Interviewer: The target is a Crp/Fnr family transcriptional regulator, or possibly one domain of it: MKEHVEKIRVLIENFDEETLRTLDSITTVLDLKKGELLLQQGEVCRKSYQLVSGVARKFFISEKKEITTEFFFKDDVAISFKSYLYQKPSAEIIECITDVQVEAVDYVSFEQIKRQNPQLMEYDILLTELYNIWLEDRLFDFHVLSAKERYLSLLKKSPEYFHHIKLTHIASYLGISLETLSRIRAKI

The starting antibody Fv, numbered sequentially along each chain, is: VH: QVQLLQGGAGLLKPSETLSLTCAVYGGSVSDFHWSWIRQPPGKGLEWIGEINRDGDKYYNPSLESRISISVDTSKNQVFLRVRFVTAADTAVYFCSGAGWDPEEGSVSEIWGQGTMVTVSS VL: DIVMTQSPLSLPVTPGEPASISCRSSQSLVDSDGFEFLVWYLQKPGQAPHLLIYLVDDRASGVPGRFSGSGSGTDFTLKISRVEVEDVGVYYCMQFRGFSDTFGQGTKLEIK

Every structure and binding outcome discussed here is a computational prediction, not a measurement.

The first design is VH W100Y, in CDR-H3. What does the tryptophan touch, and how does tyrosine fare?

Designer: VH Trp100 lies against the target's Leu155 and Lys156. The edit is predicted to be neutral, so the starting design stays. Tyrosine keeps the contact with Leu155 but loses Lys156, which suggests that a smaller aromatic ring covers the part that matters.

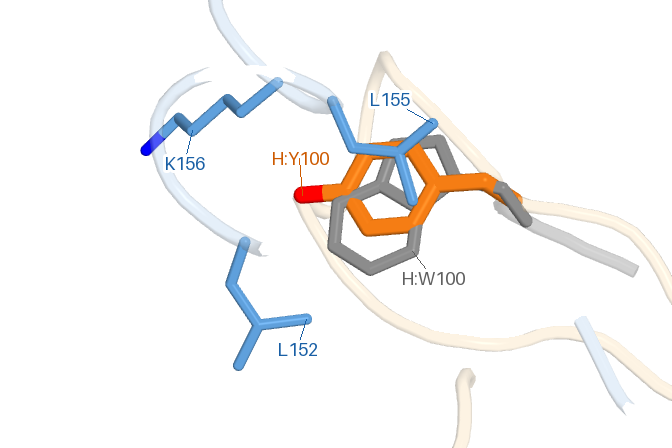
VH W100Y beside the target's Leu152, Leu155 and Lys156, with the old side chain in gray, the new one in orange and target residues in blue. Each close-up shows one of several predicted models, with close polar atoms joined by dashes; the discussion ignores those that don't recur across predictions.

Interviewer: What about VL R97L, in CDR-L3?

Designer: VL Arg97 makes a backbone hydrogen bond to the target's Arg183. The calculation has no real preference, and the edit is not kept. Leucine only grazes Arg183, while VL Phe37 picks up contact with the target's Ile184. The arginine side chain seems to contribute little.

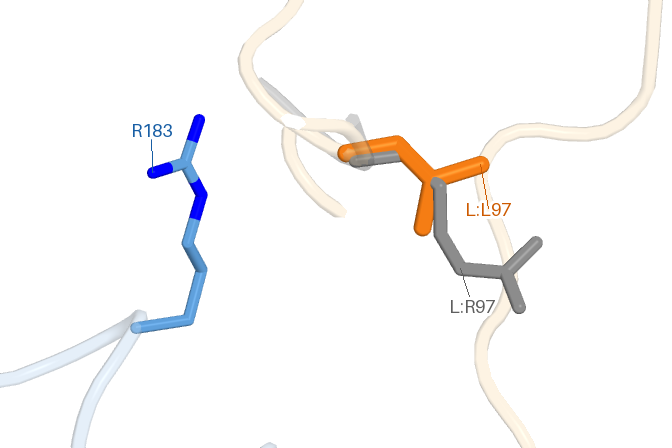
VL R97L near the target's Arg183.

Interviewer: And VL L55E/R97Q?

Designer: Along with VL Arg97, this changes VL Leu55 in CDR-L2, which rests on the target's Lys148 and hydrogen-bonds to it through the backbone. The pair is strongly disfavored by the calculation, and no reliable pose emerges. Glutamate might seem a good partner for lysine, but VL Asp57 and Asp58 already pair with Lys148, so another acid may crowd the charges while sacrificing nonpolar contact. Neither edit appears alone, so the blame is uncertain.

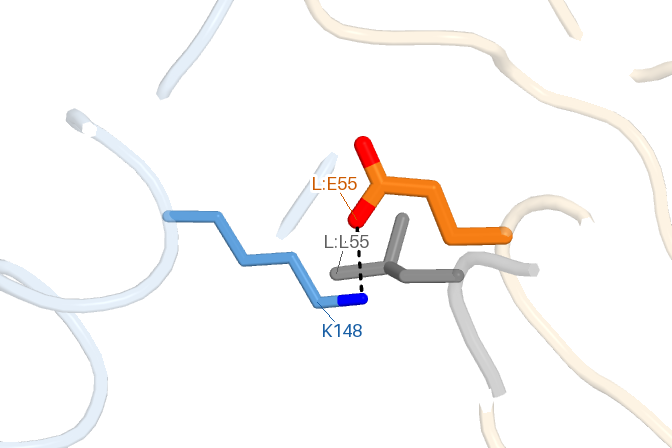
VL L55E next to the target's Lys148.

Interviewer: How does VH N52S do?

Designer: VH Asn52, in CDR-H2, has no stable contact with the target. Serine outperforms it in silico, and this becomes the best design so far. Serine makes no lasting contact either, so the contacts don't explain the gain. A smaller side chain may simply suit the loop.

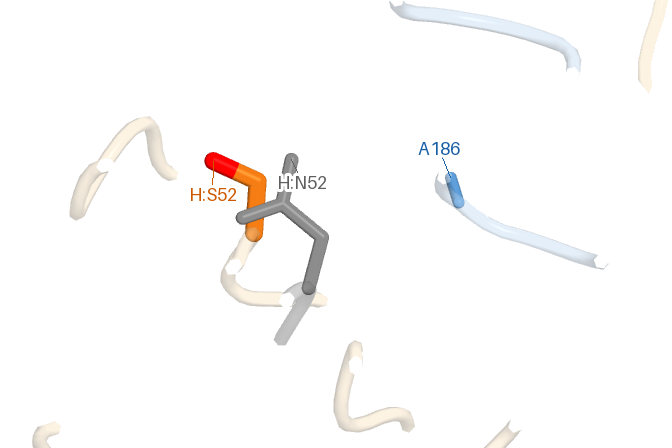
VH N52S near the target's Ala186.

Interviewer: With VH Ser52 in place, what happens with VL D33E/F37L?

Designer: Both sit in CDR-L1. VL Asp33 nestles against the target's Ile176 and Thr180, and hydrogen-bonds to Thr180 and to both the side chain and backbone of Ser177. VL Phe37 leans on the target's Arg183 and Ile184. Together the edits are expected to hurt badly. The complex cannot be modelled with confidence, perhaps because a polar network and an aromatic contact are disturbed at once.

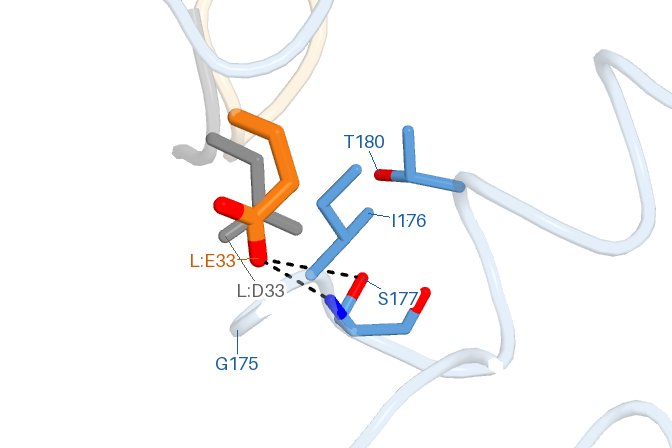
VL D33E beside the target's Gly175, Ile176, Ser177 and Thr180.

Interviewer: And VL D33E by itself?

Designer: This changes only the aspartate that bonds to the target's Ser177 and Thr180. It underperforms the best design so far in silico, though less severely than the pair. Glutamate still touches Ile176 and Thr180 and bonds to the Ser177 backbone, but the bonds to both hydroxyl groups vanish. The extra methylene probably pushes the carboxylate out of position. The comparison also suggests that VL F37L added damage of its own.

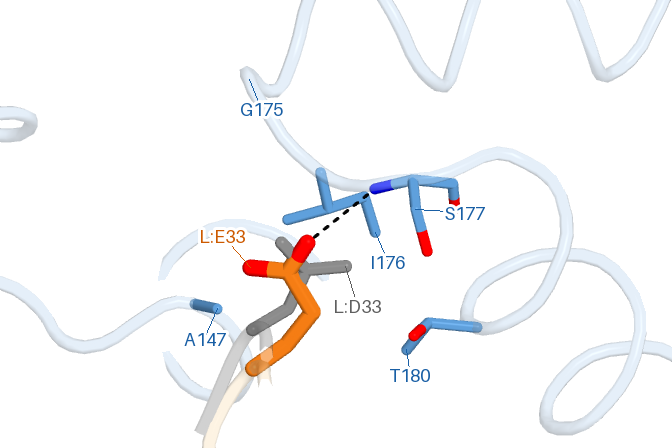
VL D33E with the target's Ala147, Gly175, Ile176, Ser177 and Thr180.

Interviewer: What does VL F96R do, in CDR-L3?

Designer: VL Phe96 presses against the target's Arg183 and Lys187, and its backbone hydrogen-bonds to Arg183. Arginine is predicted to be highly deleterious, leaving no trustworthy pose. An aromatic ring can lie along the hydrocarbon stems of basic residues, whereas another positive charge would likely repel them.

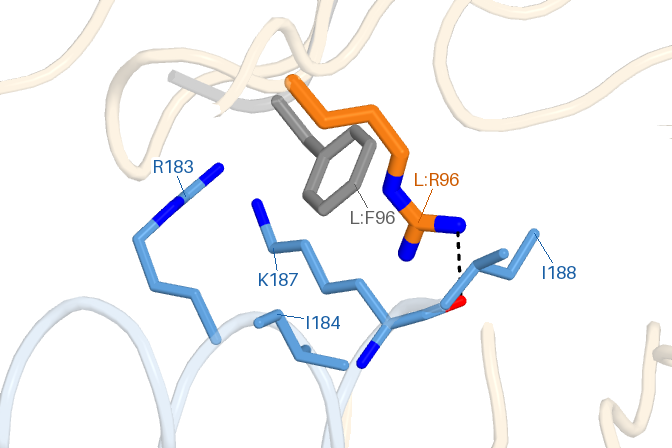
VL F96R among the target's Arg183, Ile184, Lys187 and Ile188.

Interviewer: How about VH G105E, in CDR-H3?

Designer: VH Gly105 just brushes the target's Lys156. The edit is expected neither to help nor to hurt, and is not carried forward. Glutamate rests against Lys156 without forming a salt bridge, and VH His33 gains contact with the target's Lys187. Added contact evidently need not bring a predicted gain.

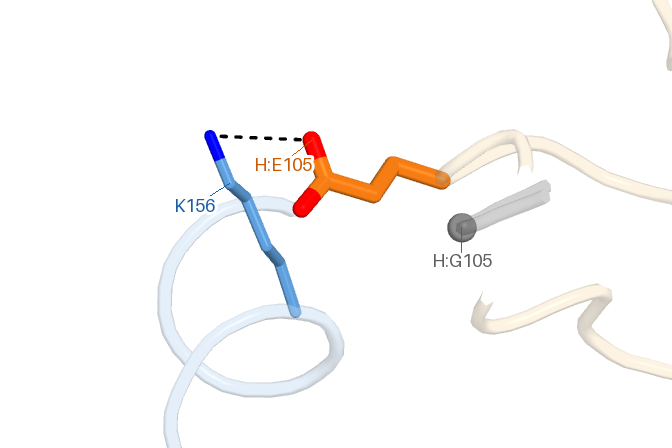
VH G105E beside the target's Lys156.

Interviewer: What is the prediction for VL D33G?

Designer: This removes the side chain that meets the target's Ile176, Ser177 and Thr180. It is expected to reduce affinity sharply, and no dependable pose is found. Glycine offers no carboxylate and may loosen the loop. Since glutamate loses less, the position seems to need an acid, preferably one of aspartate's length.

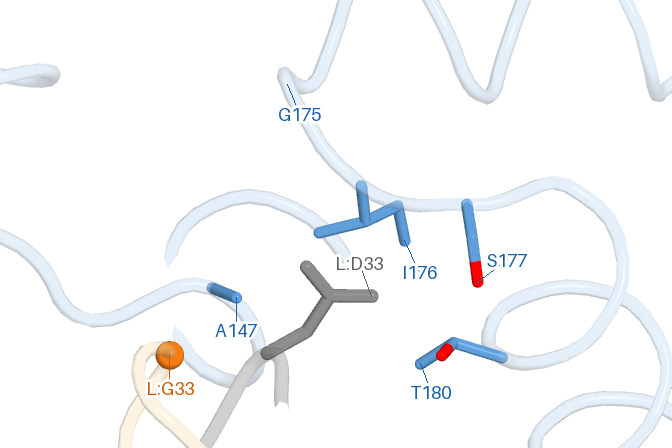
VL D33G with the target's Ala147, Gly175, Ile176, Ser177 and Thr180.

Interviewer: And VH E50N, in CDR-H2?

Designer: In the best design so far, VH Glu50 forms a salt bridge with the target's Arg183. The edit is favored by the calculation and joins VH N52S. Asparagine only skims the target's Ala186 and Lys187. VL Asp101 also loses its salt bridge to Arg183, while VL Arg97 regains a backbone hydrogen bond to that residue, despite their like charges. These shifts don't readily explain the gain, though a shorter, neutral side chain may be easier to bury.

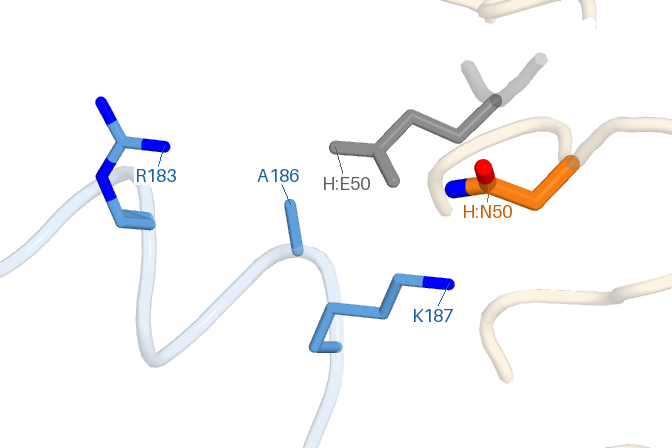
VH E50N near the target's Arg183, Ala186 and Lys187.

Interviewer: What comes of VH H33F with VL F35P?

Designer: VH His33, in CDR-H1, contacts the target's Ala186, Lys187 and Ile188, and hydrogen-bonds to the Lys187 backbone. VL Phe35, in CDR-L1, fills a largely nonpolar patch formed by the target's Ala147, Lys148, Tyr151, Ile176, Thr180 and Ile184. This design underperforms drastically in silico and has no convincing pose. Proline would leave much of that patch empty and could distort the loop, but the VH edit may contribute too.

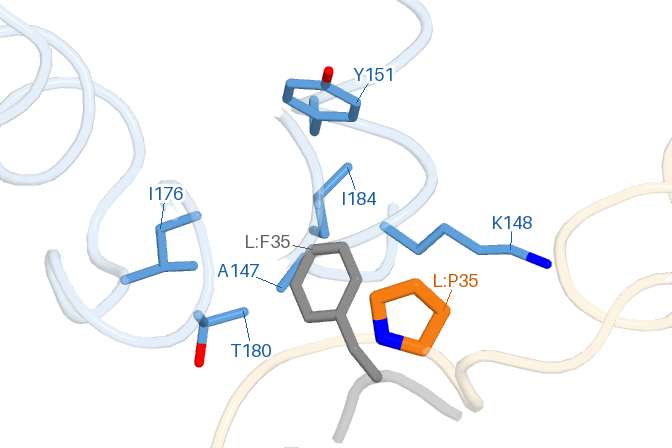
VL F35P, laid onto the earlier design's pose, with the target's Ala147, Lys148, Tyr151, Ile176, Thr180 and Ile184.

Interviewer: And VL D31K/D57Y?

Designer: VL Asp31, in CDR-L1, touches and hydrogen-bonds to the target's Thr180. VL Asp57, in CDR-L2, makes a salt bridge with the target's Lys148. The combination is predicted to be very deleterious, and its placement on the target is unresolved. Removing two acids and adding a lysine probably suits this basic surface poorly, although the edits' effects cannot be separated.

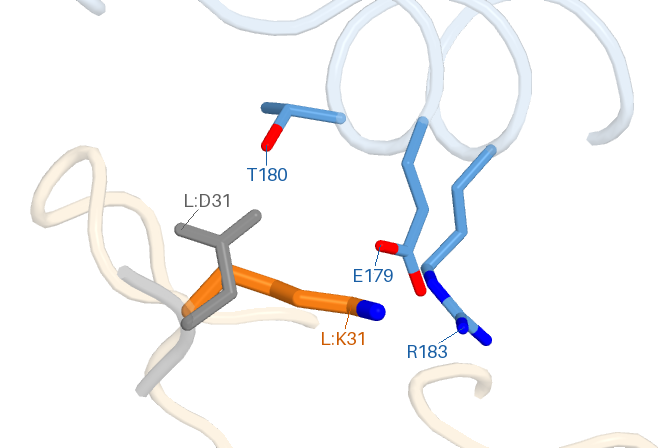
VL D31K, laid onto the earlier design's pose, with the target's Glu179, Thr180 and Arg183.

Interviewer: What about VH N50W?

Designer: VH Asn50 makes only glancing contact with the target's Ala186 and Lys187. Tryptophan is heavily disfavored by the calculation, so asparagine stays. The ring settles on Ala186 and VL Tyr54 reaches the target's Leu152, but VL Phe96 loses its backbone hydrogen bond to Arg183. The bulk probably shifts the target out of register. With asparagine also preferred over glutamate, the position appears to want something compact.

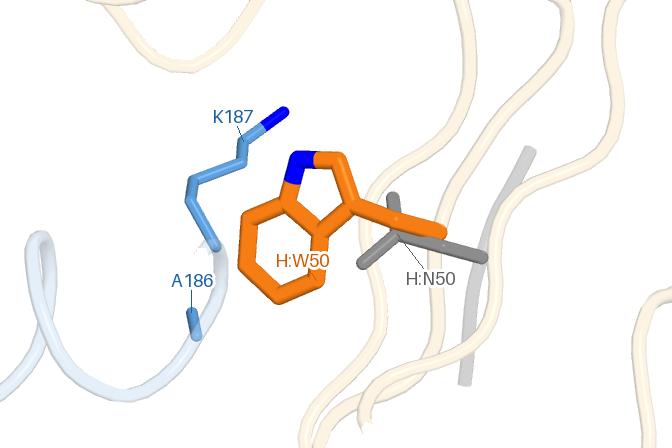
VH N50W beside the target's Ala186 and Lys187.

Interviewer: How does VH H33V with VL G98E fare?

Designer: VH His33 touches the target's Ala186, Lys187 and Ile188 and bonds to the Lys187 backbone, while VL Gly98, in CDR-L3, hardly reaches the target's Arg183. The pair is expected to enhance affinity, and both edits enter the best design so far. Valine keeps contact with Ala186 and Lys187 without the hydrogen bond, and glutamate still only grazes Arg183. VH Arg53 gains a hydrogen bond to the backbone of the target's Ile188, and VL Phe99 comes to rest on Arg183. Valine may let the target sit more snugly, and glutamate may complement its charge, but neither can be credited alone.

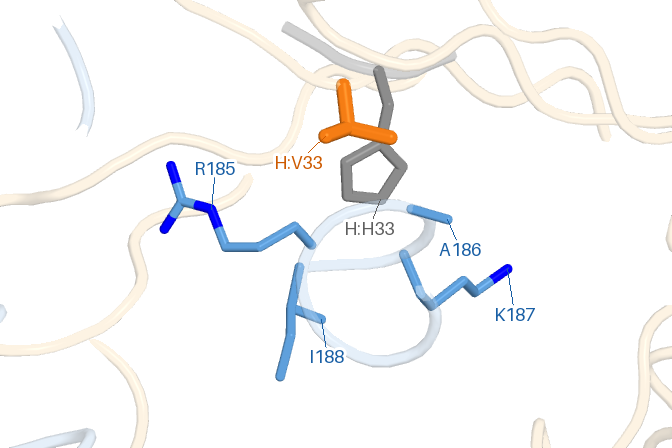
VH H33V with the target's Arg185, Ala186, Lys187 and Ile188.

Interviewer: And VL D33E/F37D?

Designer: VL Asp33 still bonds to the target's Ser177 and Thr180, and VL Phe37 lies on its Arg183 and Ile184. The edits are expected to hurt and are not kept. The new VL Asp37 forms a salt bridge with Arg183 but gives up Ile184, and VL Glu33 again loses the hydroxyl bonds. VL Phe96 no longer lies against Arg183, and VL Asp31 moves from Thr180 toward Arg183. VH Ser52 and Arg53 gain contacts with the target's Ala186 and Arg185, respectively. These gains apparently fail to offset the losses, and VL D33E could account for the decline by itself.

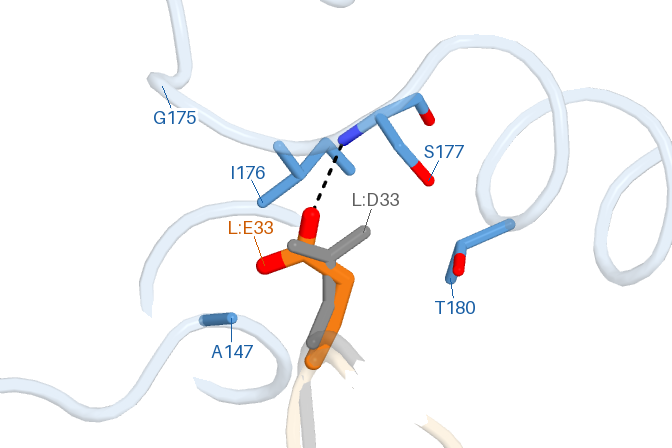
VL D33E with the target's Ala147, Gly175, Ile176, Ser177 and Thr180.

Interviewer: Which design is best overall?

Designer: The one carrying VH H33V/E50N/N52S and VL G98E. It far outperforms the start in silico, with a confidently predicted interface: VH: QVQLLQGGAGLLKPSETLSLTCAVYGGSVSDFVWSWIRQPPGKGLEWIGNISRDGDKYYNPSLESRISISVDTSKNQVFLRVRFVTAADTAVYFCSGAGWDPEEGSVSEIWGQGTMVTVSS VL: DIVMTQSPLSLPVTPGEPASISCRSSQSLVDSDGFEFLVWYLQKPGQAPHLLIYLVDDRASGVPGRFSGSGSGTDFTLKISRVEVEDVGVYYCMQFREFSDTFGQGTKLEIK

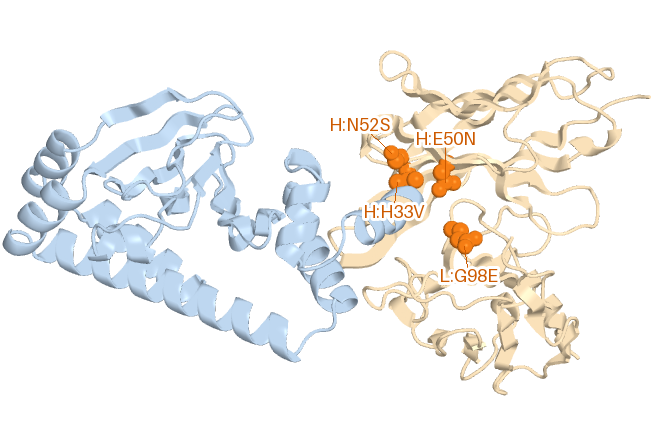
The whole final complex, with the target in pale blue, the binder in pale orange and the side chains that differ from the start as orange spheres.

Interviewer: So what does this target want from a binder?

Designer: The predictions favor aromatic rings and precisely placed acids from VL. The clearest cases are VL Asp33, a short acid for the target's Ser177 and Thr180, and VL Phe96, a ring against its Arg183 and Lys187. Paired edits also argue, less firmly, for keeping VL Phe35 in the nonpolar patch, Phe37 on Arg183 and Ile184, Asp31 at Thr180, and Leu55 and Asp57 at Lys148.

Near the target's Ala186 and Lys187, the calculation prefers compact, uncharged residues: VH Asn50, Ser52 and, alongside VL Glu98, VH Val33. Either tryptophan or tyrosine serves at VH position 100, against the target's Leu155, and VH 105 and VL 97 tolerate some change. The predictions argue against bulk at VH 50, lengthening or removing the acid at VL 33, and putting positive charge in place of the ring at VL 96. A salt bridge is no guarantee of a predicted gain, as fit seems to count for more.